# Nanobody variants against beta-methylmalyl-CoA dehydratase

The starting design was a nanobody (VHH) that sat with all three CDRs against a loop-rich surface of beta-methylmalyl-CoA dehydratase (Mch) from Chloroflexus aurantiacus.

Target sequence: SAKTNPGNFFEDFRLGQTIVHATPRTITEGDVALYTSLYGSRFALTSSTPFAQSLGLERAPIDSLLVFHIVFGKTVPDISLNAIANLGYAGGRFGAVVYPGDTLSTTSKVIGLRQNKDGKTGVVYVHSVGVNQWDEVVLEYIRWVMVRKRDPNAPAPETVVPDLPDSVPVTDLTVPYTVSAANYNLAHAGSNYLWDDYEVGEKIDHVDGVTIEEAEHMQATRLYQNTARVHFNLHVEREGRFGRRIVYGGHIISLARSLSFNGLANALSIAAINSGRHTNPSFAGDTIYAWSEILAKMAIPGRTDIGALRVRTVATKDRPCHDFPYRDAEGNYDPAVVLDFDYTVLMPRRG

Starting design: EVQLVESGGGVVQPGGSLRLSCAASGFYFSEYSLYWYRQAAGIERELIARINSAGETRYVDSVKGRFTISRDNSENTMYLQMNSLRAEDTGLYYCAKPLDWHNESGFDIWGQGTLVTVSS

Modelled complex:
């Protein structure tokens, strides 16, 4: 029917195209409760209004990753409904703090296109911007996704692969001026280790593992209004590459972040997503483990109470992380690695 | 590195049987659907059988009832049992897996093939 949306296929995208995604979303306290129950995250900033208020915020803010998943989810019907794989992220900068009651909307621009050699798929690079109801930017980021062609014989567009930033500079990070760590409660936060106590190159095994359940990953993905078919429709996916529904890569990001509490409890919030790769698919029944490496410590100009840590968090499936699985000497990922995530967190410093 | 290596091809009389093997390495074998293709001289490769990660199978009509695809996830090996062979089954047989998750090239991964000749 002309009234139903089949989604875009690779040949439907044009370089420079701007897309205003439909269905703005008000985030509710119920959404927060569902997000918390899916991951069990213990970070005090997003779990405790009195804790957030002691830092100068109005109340417990929405978790940065929930903001990310919702902004991402707005894009799916237009960009990745016919996707095979979400490949990576770059240049993710968080902006204005988001609270329950805020309404988010997303606009995207196509900044790159590359048809794959099989002539059946192509890669679409997009820059997406999420804003609140006051048109304040809450998140911007780049992602690239492999999308099916409708017609294998359709002519390929000119290949454009954008330059992807290595990281978000510390000077571009958003630290609200009202936030202060002067009265930071270590006991409530759950760790005595602050920005000063971590060293570049330090590796931290987060120890615990979480097994993915089929209904759980689907519920999480629906929470974000991410409707990409590969996560839901087993009737179709039974005939596909794996014969199974694959887990949304962002579900792995949120699981790894939650696991990282054990070792990084004072990483208050994620201020930037510098890069990310989904290196292997994940499925229900996989047990996710994680480890992190401190890539850089960065002073925030004008602040002695809060610093930034650039962190790599690597997630694995069915492989504990005591030996820090990553890449071999040739640079190939260990087969168990499902996520390579480079992000920046804000952390209190000693005064 | 992904590798697929076929074996078990040979010369056989009509009505005979052969069992082809595909030894795989370099990926999580148990998670992927796997395929057998055949190619007669001067013709495009034809998908003839496939098996998904749950063990469900599909066949083209010309081989259904005569060929059986199977997999042994503990040995990272896929098989094709070919019974009641006919002259028209002659060709080069390939095992294949779908596109590697993190390979942006966008095409299936193929073995080198093993030759099956059915002649009297």
């Amino acid at each position: 029917s002309a009234k139903t949306n089949p989604g875009n296929f690779f040949e439907d995208f044009r370089l420079g195209q701007t897309i205003v995604h439909a269905t703005p979303r008000t985030i509710t306290e119920g959404d927060v409760a569902l997000y918390t129950s899916l991951y069990g995250s213990r970070f005090a900033l997003t779990s405790s209004t009195p804790f957030a208020q002691s830092l100068g915020l109005e109340r417990a803010p929405i978790d940065s990753l929930l903001v990310f998943h919702i902004v991402f989810g707005k894009t799916v019907p237009d960009i990745s409904l016919n996707a095979i794989a979400n490949l990576g992220y770059a240049g993710g900068r968080f902006g204005a703090v988001v609270y329950p009651g805020d309404t988010l909307s997303t606009t995207s621009k196509v900044i790159g296109l590359r048809q794959n050699k099989d002539g059946k798929t192509g890669v679409v690079y997009v820059h997406s911007v999420g804003v609140n109801q006051w048109d304040e930017v809450v998140l911007e980021y780049i992602r690239w996704v492999m999308v099916r062609k409708r017609d294998p014989n359709a002519p390929a567009p000119e290949t454009v692969v954008p330059d992807l930033p290595d990281s978000v500079p510390v000077t571009d990070l958003t630290v609200p001026y009202t936030v202060s760590a002067a009265n930071y409660n270590l006991a409530h936060a759950g760790s005595n280790y602050l920005w000063d106590d971590y060293e570049v190159g330090e590796k931290i095994d987060h120890v615990d593992g979480v097994t993915i359940e089929e209904a759980e990953h689907m519920q999480a993905t629906r929470l974000y209004q991410n409707t990409a078919r590969v996560h839901f429709n087993l009737h179709v996916e039974r005939e596909g590459r794996f014969g199974r529904r694959i887990v949304y890569g962002g579900h792995i990001i949120s699981l790894a972040r939650s696991l990282s509490f054990n070792g990084l409890a004072n990483a208050l919030s994620i201020a930037a997503i510098n890069s990310g790769r989904h290196t292997n698919p994940s499925f229900a029944g996989d047990t996710i483990y994680a480890w992190s490496e401190i890539l850089a410590k960065m002073a925030i100009p004008g602040r002695t109470d809060i610093g930034a840590l650039r962190v790599r968090t690597v997630a694995t499936k069915d492989r504990p992380c005591h030996d820090f699985p990553y890449r071999d000497a040739e640079g190939n990922y260990d087969p168990a690695v499902v996520l390579d995530f480079d992000y920046t967190v804000l952390m209190p410093r000693r005064g | 590195e992904v590798q697929l290596v076929e074996s078990g091809g040979g010369v056989v009389q009509p009505g005979g049987s052969l069992r082809l093997s595909c030894a795989a390495s370099g990926f999580y074998f148990s998670e992927y659907s796997l395929y057998w293709y055949r190619q007669a001289a001067g013709i495009e490769r034809e998908l003839i059988a496939r098996i998904n990660s749950a063990g469900e199978t599909r066949y083209v009509d010309s081989v259904k009832g005569r060929f059986t695809i199977s997999r042994d996830n503990s040995e990272n090996t896929m098989y094709l049992q070919m019974n009641s062979l006919r002259a028209e089954d002659t060709g080069l047989y390939y095992c294949a897996k779908p596109l590697d998750w993190h390979n942006e090239s966008g095409f299936d991964i193929w073995g080198q093939g093993t030759l099956v000749t059915v002649s009297s």

Residues are numbered sequentially along each chain, without an antibody numbering scheme. In CDR1, S33 hydrogen-bonded to the backbone of target G240 and R241. CDR2 formed salt bridges with target R238 and E239. In CDR3, W101 lay among target residues including F242, I246 and P281, while the end of the loop ran past target R114, K117 and D118.

All structures and binding outcomes here are computational estimates, and none was measured.

## 1. G106K

The first candidate put lysine in place of CDR3 residue G106, which had only grazed target D118. It was a poorer predicted binder than the start, which remained the working design.

The binder could not be placed reliably. Although target D118 is acidic, the same stretch carries K117 and K120, so a long, positive side chain may have been crowded or repelled.

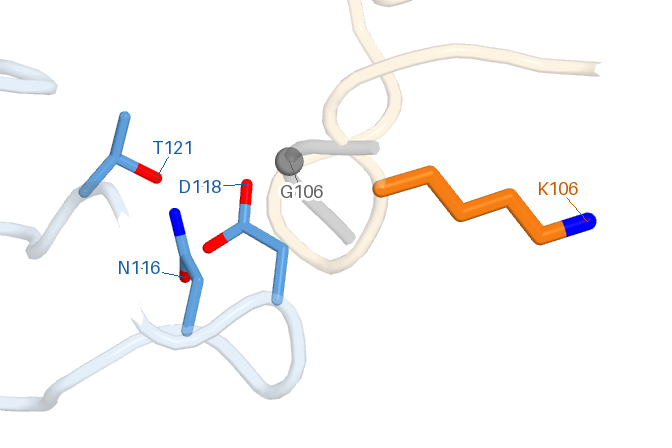
Close-up of G106K with target N116, D118 and T121, showing the old side chain in gray, the new one in orange and target residues in blue. Here and below, any dashes link polar atoms that lie close in one sampled model; the text counts only contacts that most of the models share.

## 2. L99F

L99 in CDR3, in marginal contact with target R241, became phenylalanine. The edit was expected to enhance affinity and entered the working design.

F99 packed against target I84, M146 and R241, and its backbone hydrogen-bonded to R241. The larger, flat ring probably reached a hydrophobic patch that leucine had missed, outweighing the loss of a hydrogen bond from binder R50 to the backbone of target E239.

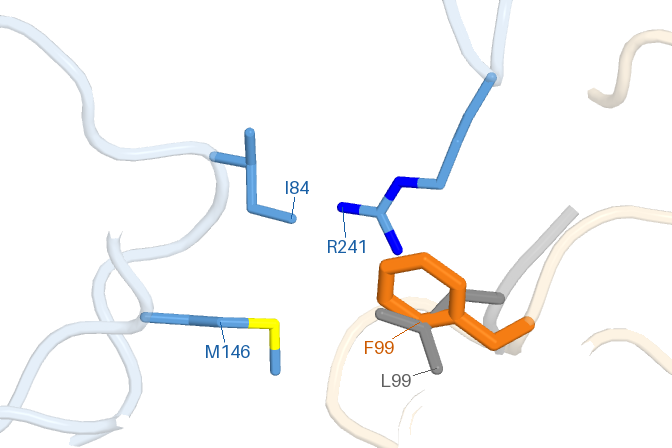
L99F with target I84, M146 and R241.

## 3. F99R

Arginine replaced the binder's F99, which had rested on target I84, M146 and R241. This candidate was a far poorer predicted binder, and phenylalanine stayed.

No dependable pose emerged. A positive charge would plausibly suit neither the nonpolar target pair I84 and M146 nor the like-charged R241.

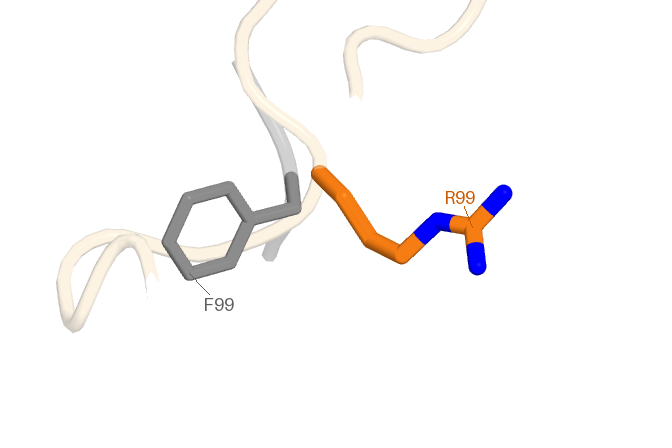
F99R, with the previous binder superimposed on the new pose.

## 4. S105Y

CDR3 residue S105, whose backbone hydrogen-bonded to the backbones of target K117 and D118, was changed to tyrosine. The edit was expected to reduce affinity sharply and was dropped.

The binding orientation was too uncertain to assign contacts. A bulky ring may have been hard to accommodate while the two backbones stayed so close.

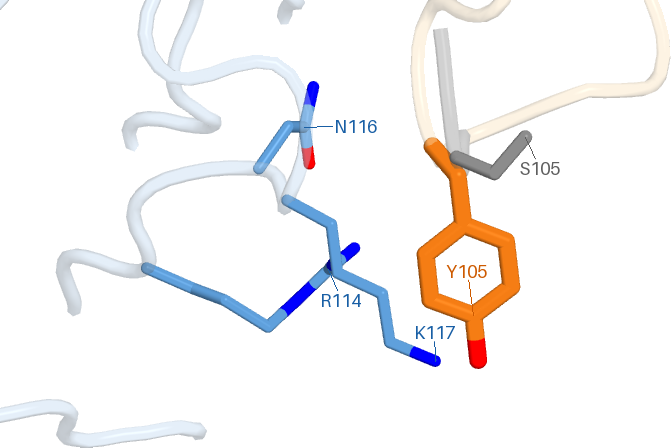
S105Y with target R114, N116 and K117.

## 5. P98W

This candidate exchanged P98, a CDR3 residue lying against target R241, for tryptophan. The result was a poorer predicted binder, so proline was retained.

W98 still touched target R241, but its neighbors' contacts shifted. Binder F99 lost its hydrogen bond to R241, and W101 traded target A85 and H278 for R241. Proline may have held CDR3 in a favorable shape, whose loss a new salt bridge from binder E104 to target R277 did not offset.

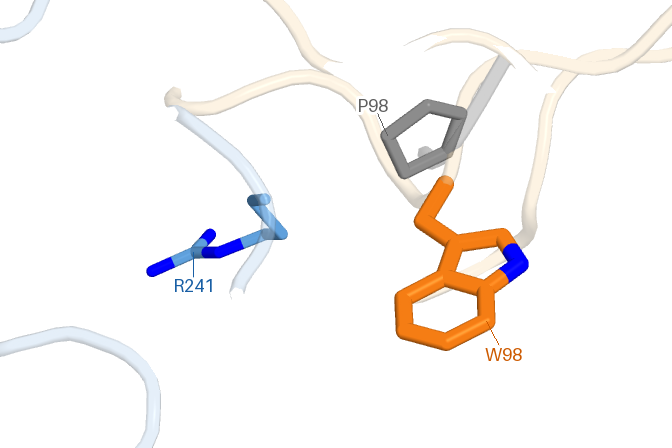
P98W beside target R241.

## 6. S105N

Asparagine was substituted for binder S105, the backbone partner of target K117 and D118. Predicted affinity was essentially unchanged, and the working design kept serine.

N105 hydrogen-bonded to target R114 and leaned on K117, without the former backbone bonds. One set of polar contacts appeared to have replaced another of similar worth.

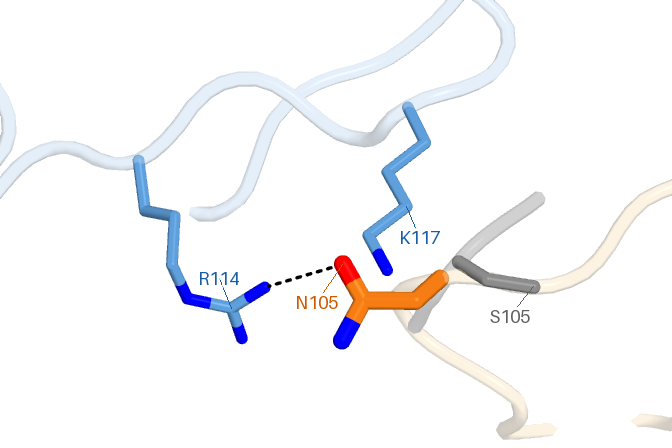
S105N with target R114 and K117.

## 7. S105D

The same serine, still paired with the backbone of target K117 and D118, was next changed to aspartate. This made a better predicted binder, and the working design became L99F/S105D.

D105 kept the backbone bond to target D118 while packing against K117 and forming a salt bridge with it. Binder H102 lost its hydrogen bond to target T279. Since the similarly sized but neutral asparagine had made little difference, the negative charge was the likely source of the gain.

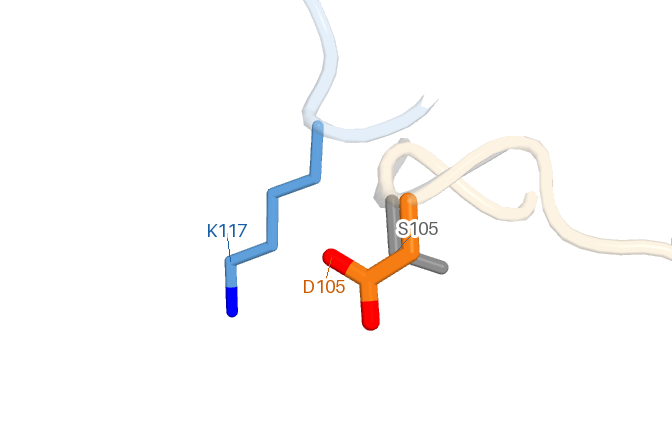
S105D beside target K117.

## 8. D105Y/G106R

Two adjacent binder residues changed together: D105, salt-bridged to target K117, became tyrosine, and G106, which brushed target D118, became arginine. The pair was expected to reduce affinity greatly and was not kept.

The complex could not be modelled with confidence. Removing an acid while adding bulk and positive charge beside a lysine-bearing target loop was probably unfavorable, though the effects of the two edits could not be separated.

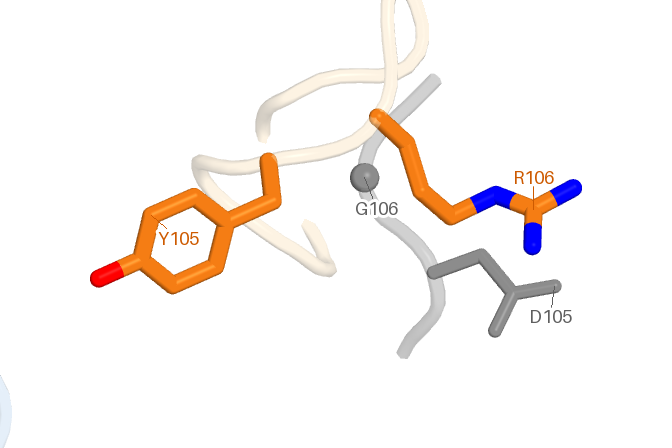
D105Y/G106R, with the previous binder overlaid on the new pose.

## 9. D105W/G106V

Here tryptophan replaced binder D105, which engaged target K117 and D118, and valine replaced G106 at the fringe of D118. The candidate was a poorer predicted binder than the working design and was set aside.

W105 lay against target R114, while V106 found no consistent partner. The salt bridge to target K117 disappeared, and binder F99 moved from target I84 to A85. These losses may have outweighed the new packing, but neither edit could be blamed alone.

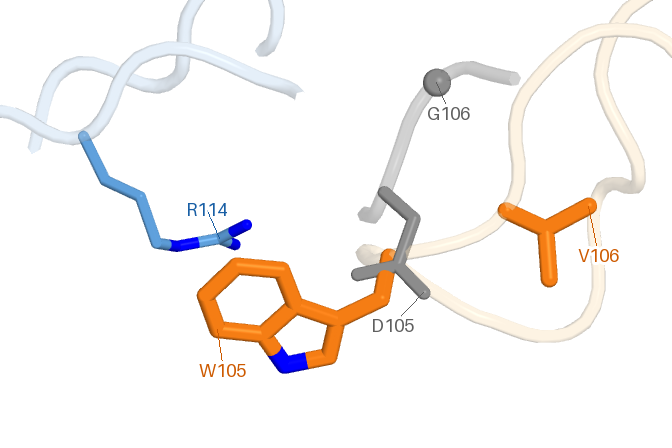
D105W/G106V with target R114, the previous binder being superimposed on the new pose.

## 10. S33E/P98E

Glutamates replaced binder S33, which hydrogen-bonded to the backbone of target G240 and R241, and P98, which rested on R241. A much poorer predicted binder resulted, and neither edit was carried forward.

There was no trustworthy pose to inspect. Acids near an arginine can look complementary, but these contacts probably depended on compact side chains fitting closely against the target loop. Either edit, or both, could have disrupted that fit.

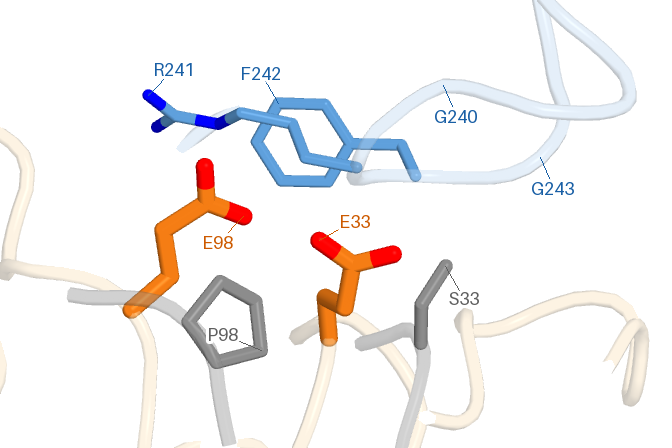
S33E/P98E with target G240, R241, F242 and G243.

## 11. A54E/G106T

A54 in CDR2, which had no stable target contact, became glutamate, and G106 in CDR3, which skimmed target D118, became threonine. Together the edits were expected to enhance affinity, and both joined the working design.

E54 formed a salt bridge with target R244, and T106 hydrogen-bonded to target D118 through both side chain and backbone. Binder Y28 gained hydrogen bonds to the backbone of target P335 and A336, and H102 regained its bond to target T279. However, binder D105 lost its packing on K117 and its backbone bond to D118. Both new residues plausibly helped by finding polar partners, but neither was tried alone.

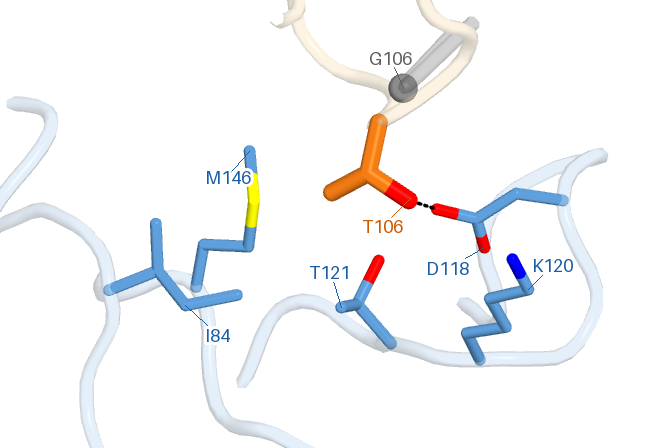
G106T with target I84, D118, K120, T121 and M146.

## 12. Y32V/E56W

Valine replaced CDR1 residue Y32, which sat against target F242, and tryptophan replaced CDR2 residue E56, the salt-bridge partner of target R238. This combination was a poorer predicted binder, leaving the working design unchanged.

V32 still touched target F242, and W56 spread over target R238 and E239. The salt bridge was gone, as were binder Y28's hydrogen bonds and the backbone pairing of binder S53 with target F242. The lost charge pair, the smaller side chain at 32, or both may have been responsible.

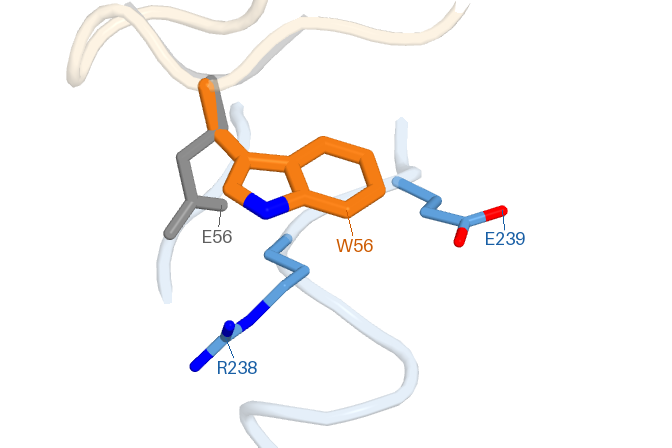
E56W with target R238 and E239.

## 13. F99I

Binder F99, now in contact with target I84 and R241, was changed to isoleucine. The edit was expected to reduce affinity and was not adopted.

I99 scarcely reached target R241 and no longer met I84. Hydrophobicity alone seemed insufficient, since isoleucine, like the original leucine, lacked the ring's reach.

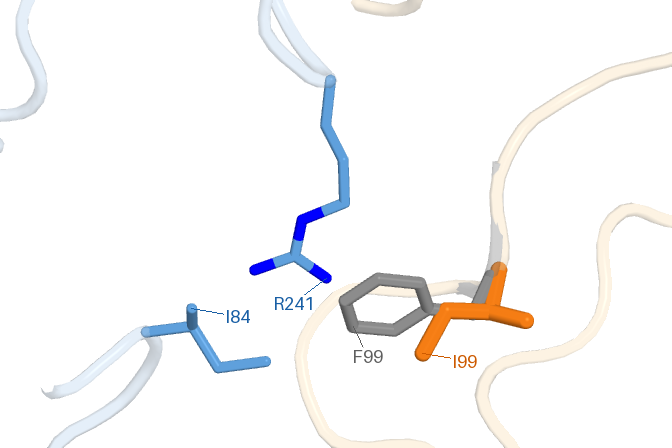
F99I with target I84 and R241.

## 14. F99A

Alanine at binder position 99 removed the ring that lay on target I84 and R241. This candidate was also a poorer predicted binder, so F99 remained.

A99 made only glancing contact with target R241, and binder Y28 lost its hydrogen bonds to target P335 and A336. The missing ring packing was again the likeliest explanation.

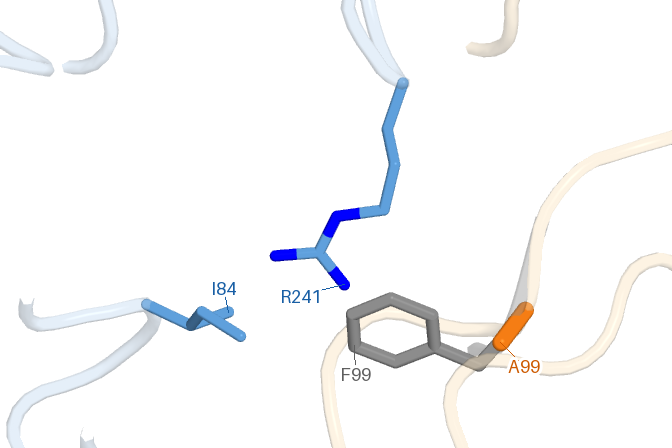
F99A with target I84 and R241.

## The final design

The best design overall was A54E/L99F/S105D/G106T. It was a far better predicted binder than the start, with an interface modelled at moderate confidence.

Final sequence: EVQLVESGGGVVQPGGSLRLSCAASGFYFSEYSLYWYRQAAGIERELIARINSEGETRYVDSVKGRFTISRDNSENTMYLQMNSLRAEDTGLYYCAKPFDWHNEDTFDIWGQGTLVTVSS

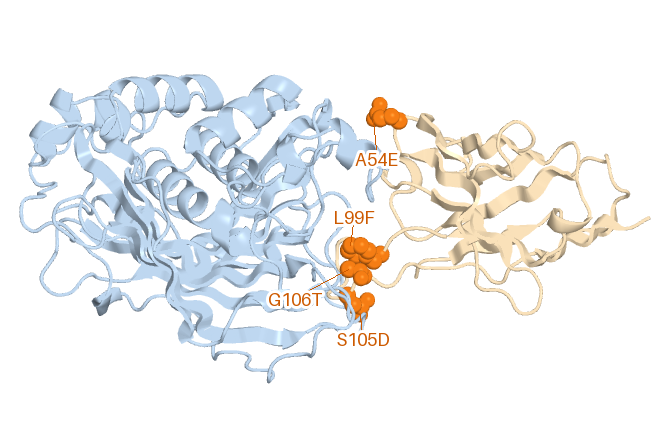
The whole final complex, with the target in pale blue, the binder in pale orange and the side chains that differ from the start as orange spheres.

## What this target wants from a binder

The predictions favored a close fit around target residues 238–244. On the binder, small, polar S33 bonded to this segment's backbone, Y32 and W101 packed against F242, and P98 met R241. Binder R50 and R58 paired with target E239, while the acids E54 and E56 paired with target R244 and R238. Binder R50, R58 and W101 were never varied, so their importance was inferred from contacts alone.

The clearest preference was for phenylalanine at binder position 99, spanning target I84 and R241. Beside target K117 and D118, the predictions favored short polar side chains: aspartate at 105 and, in combination with E54, threonine at 106. D105 helped when introduced, although it had no steady contact in the final model.

The predictions disfavored positive charge at binder positions 99 and 106, aliphatic residues at 99, and large aromatics at 98 and 105. They also weighed against glutamates at both 33 and 98, and against giving up the Y32 ring together with the E56 salt bridge.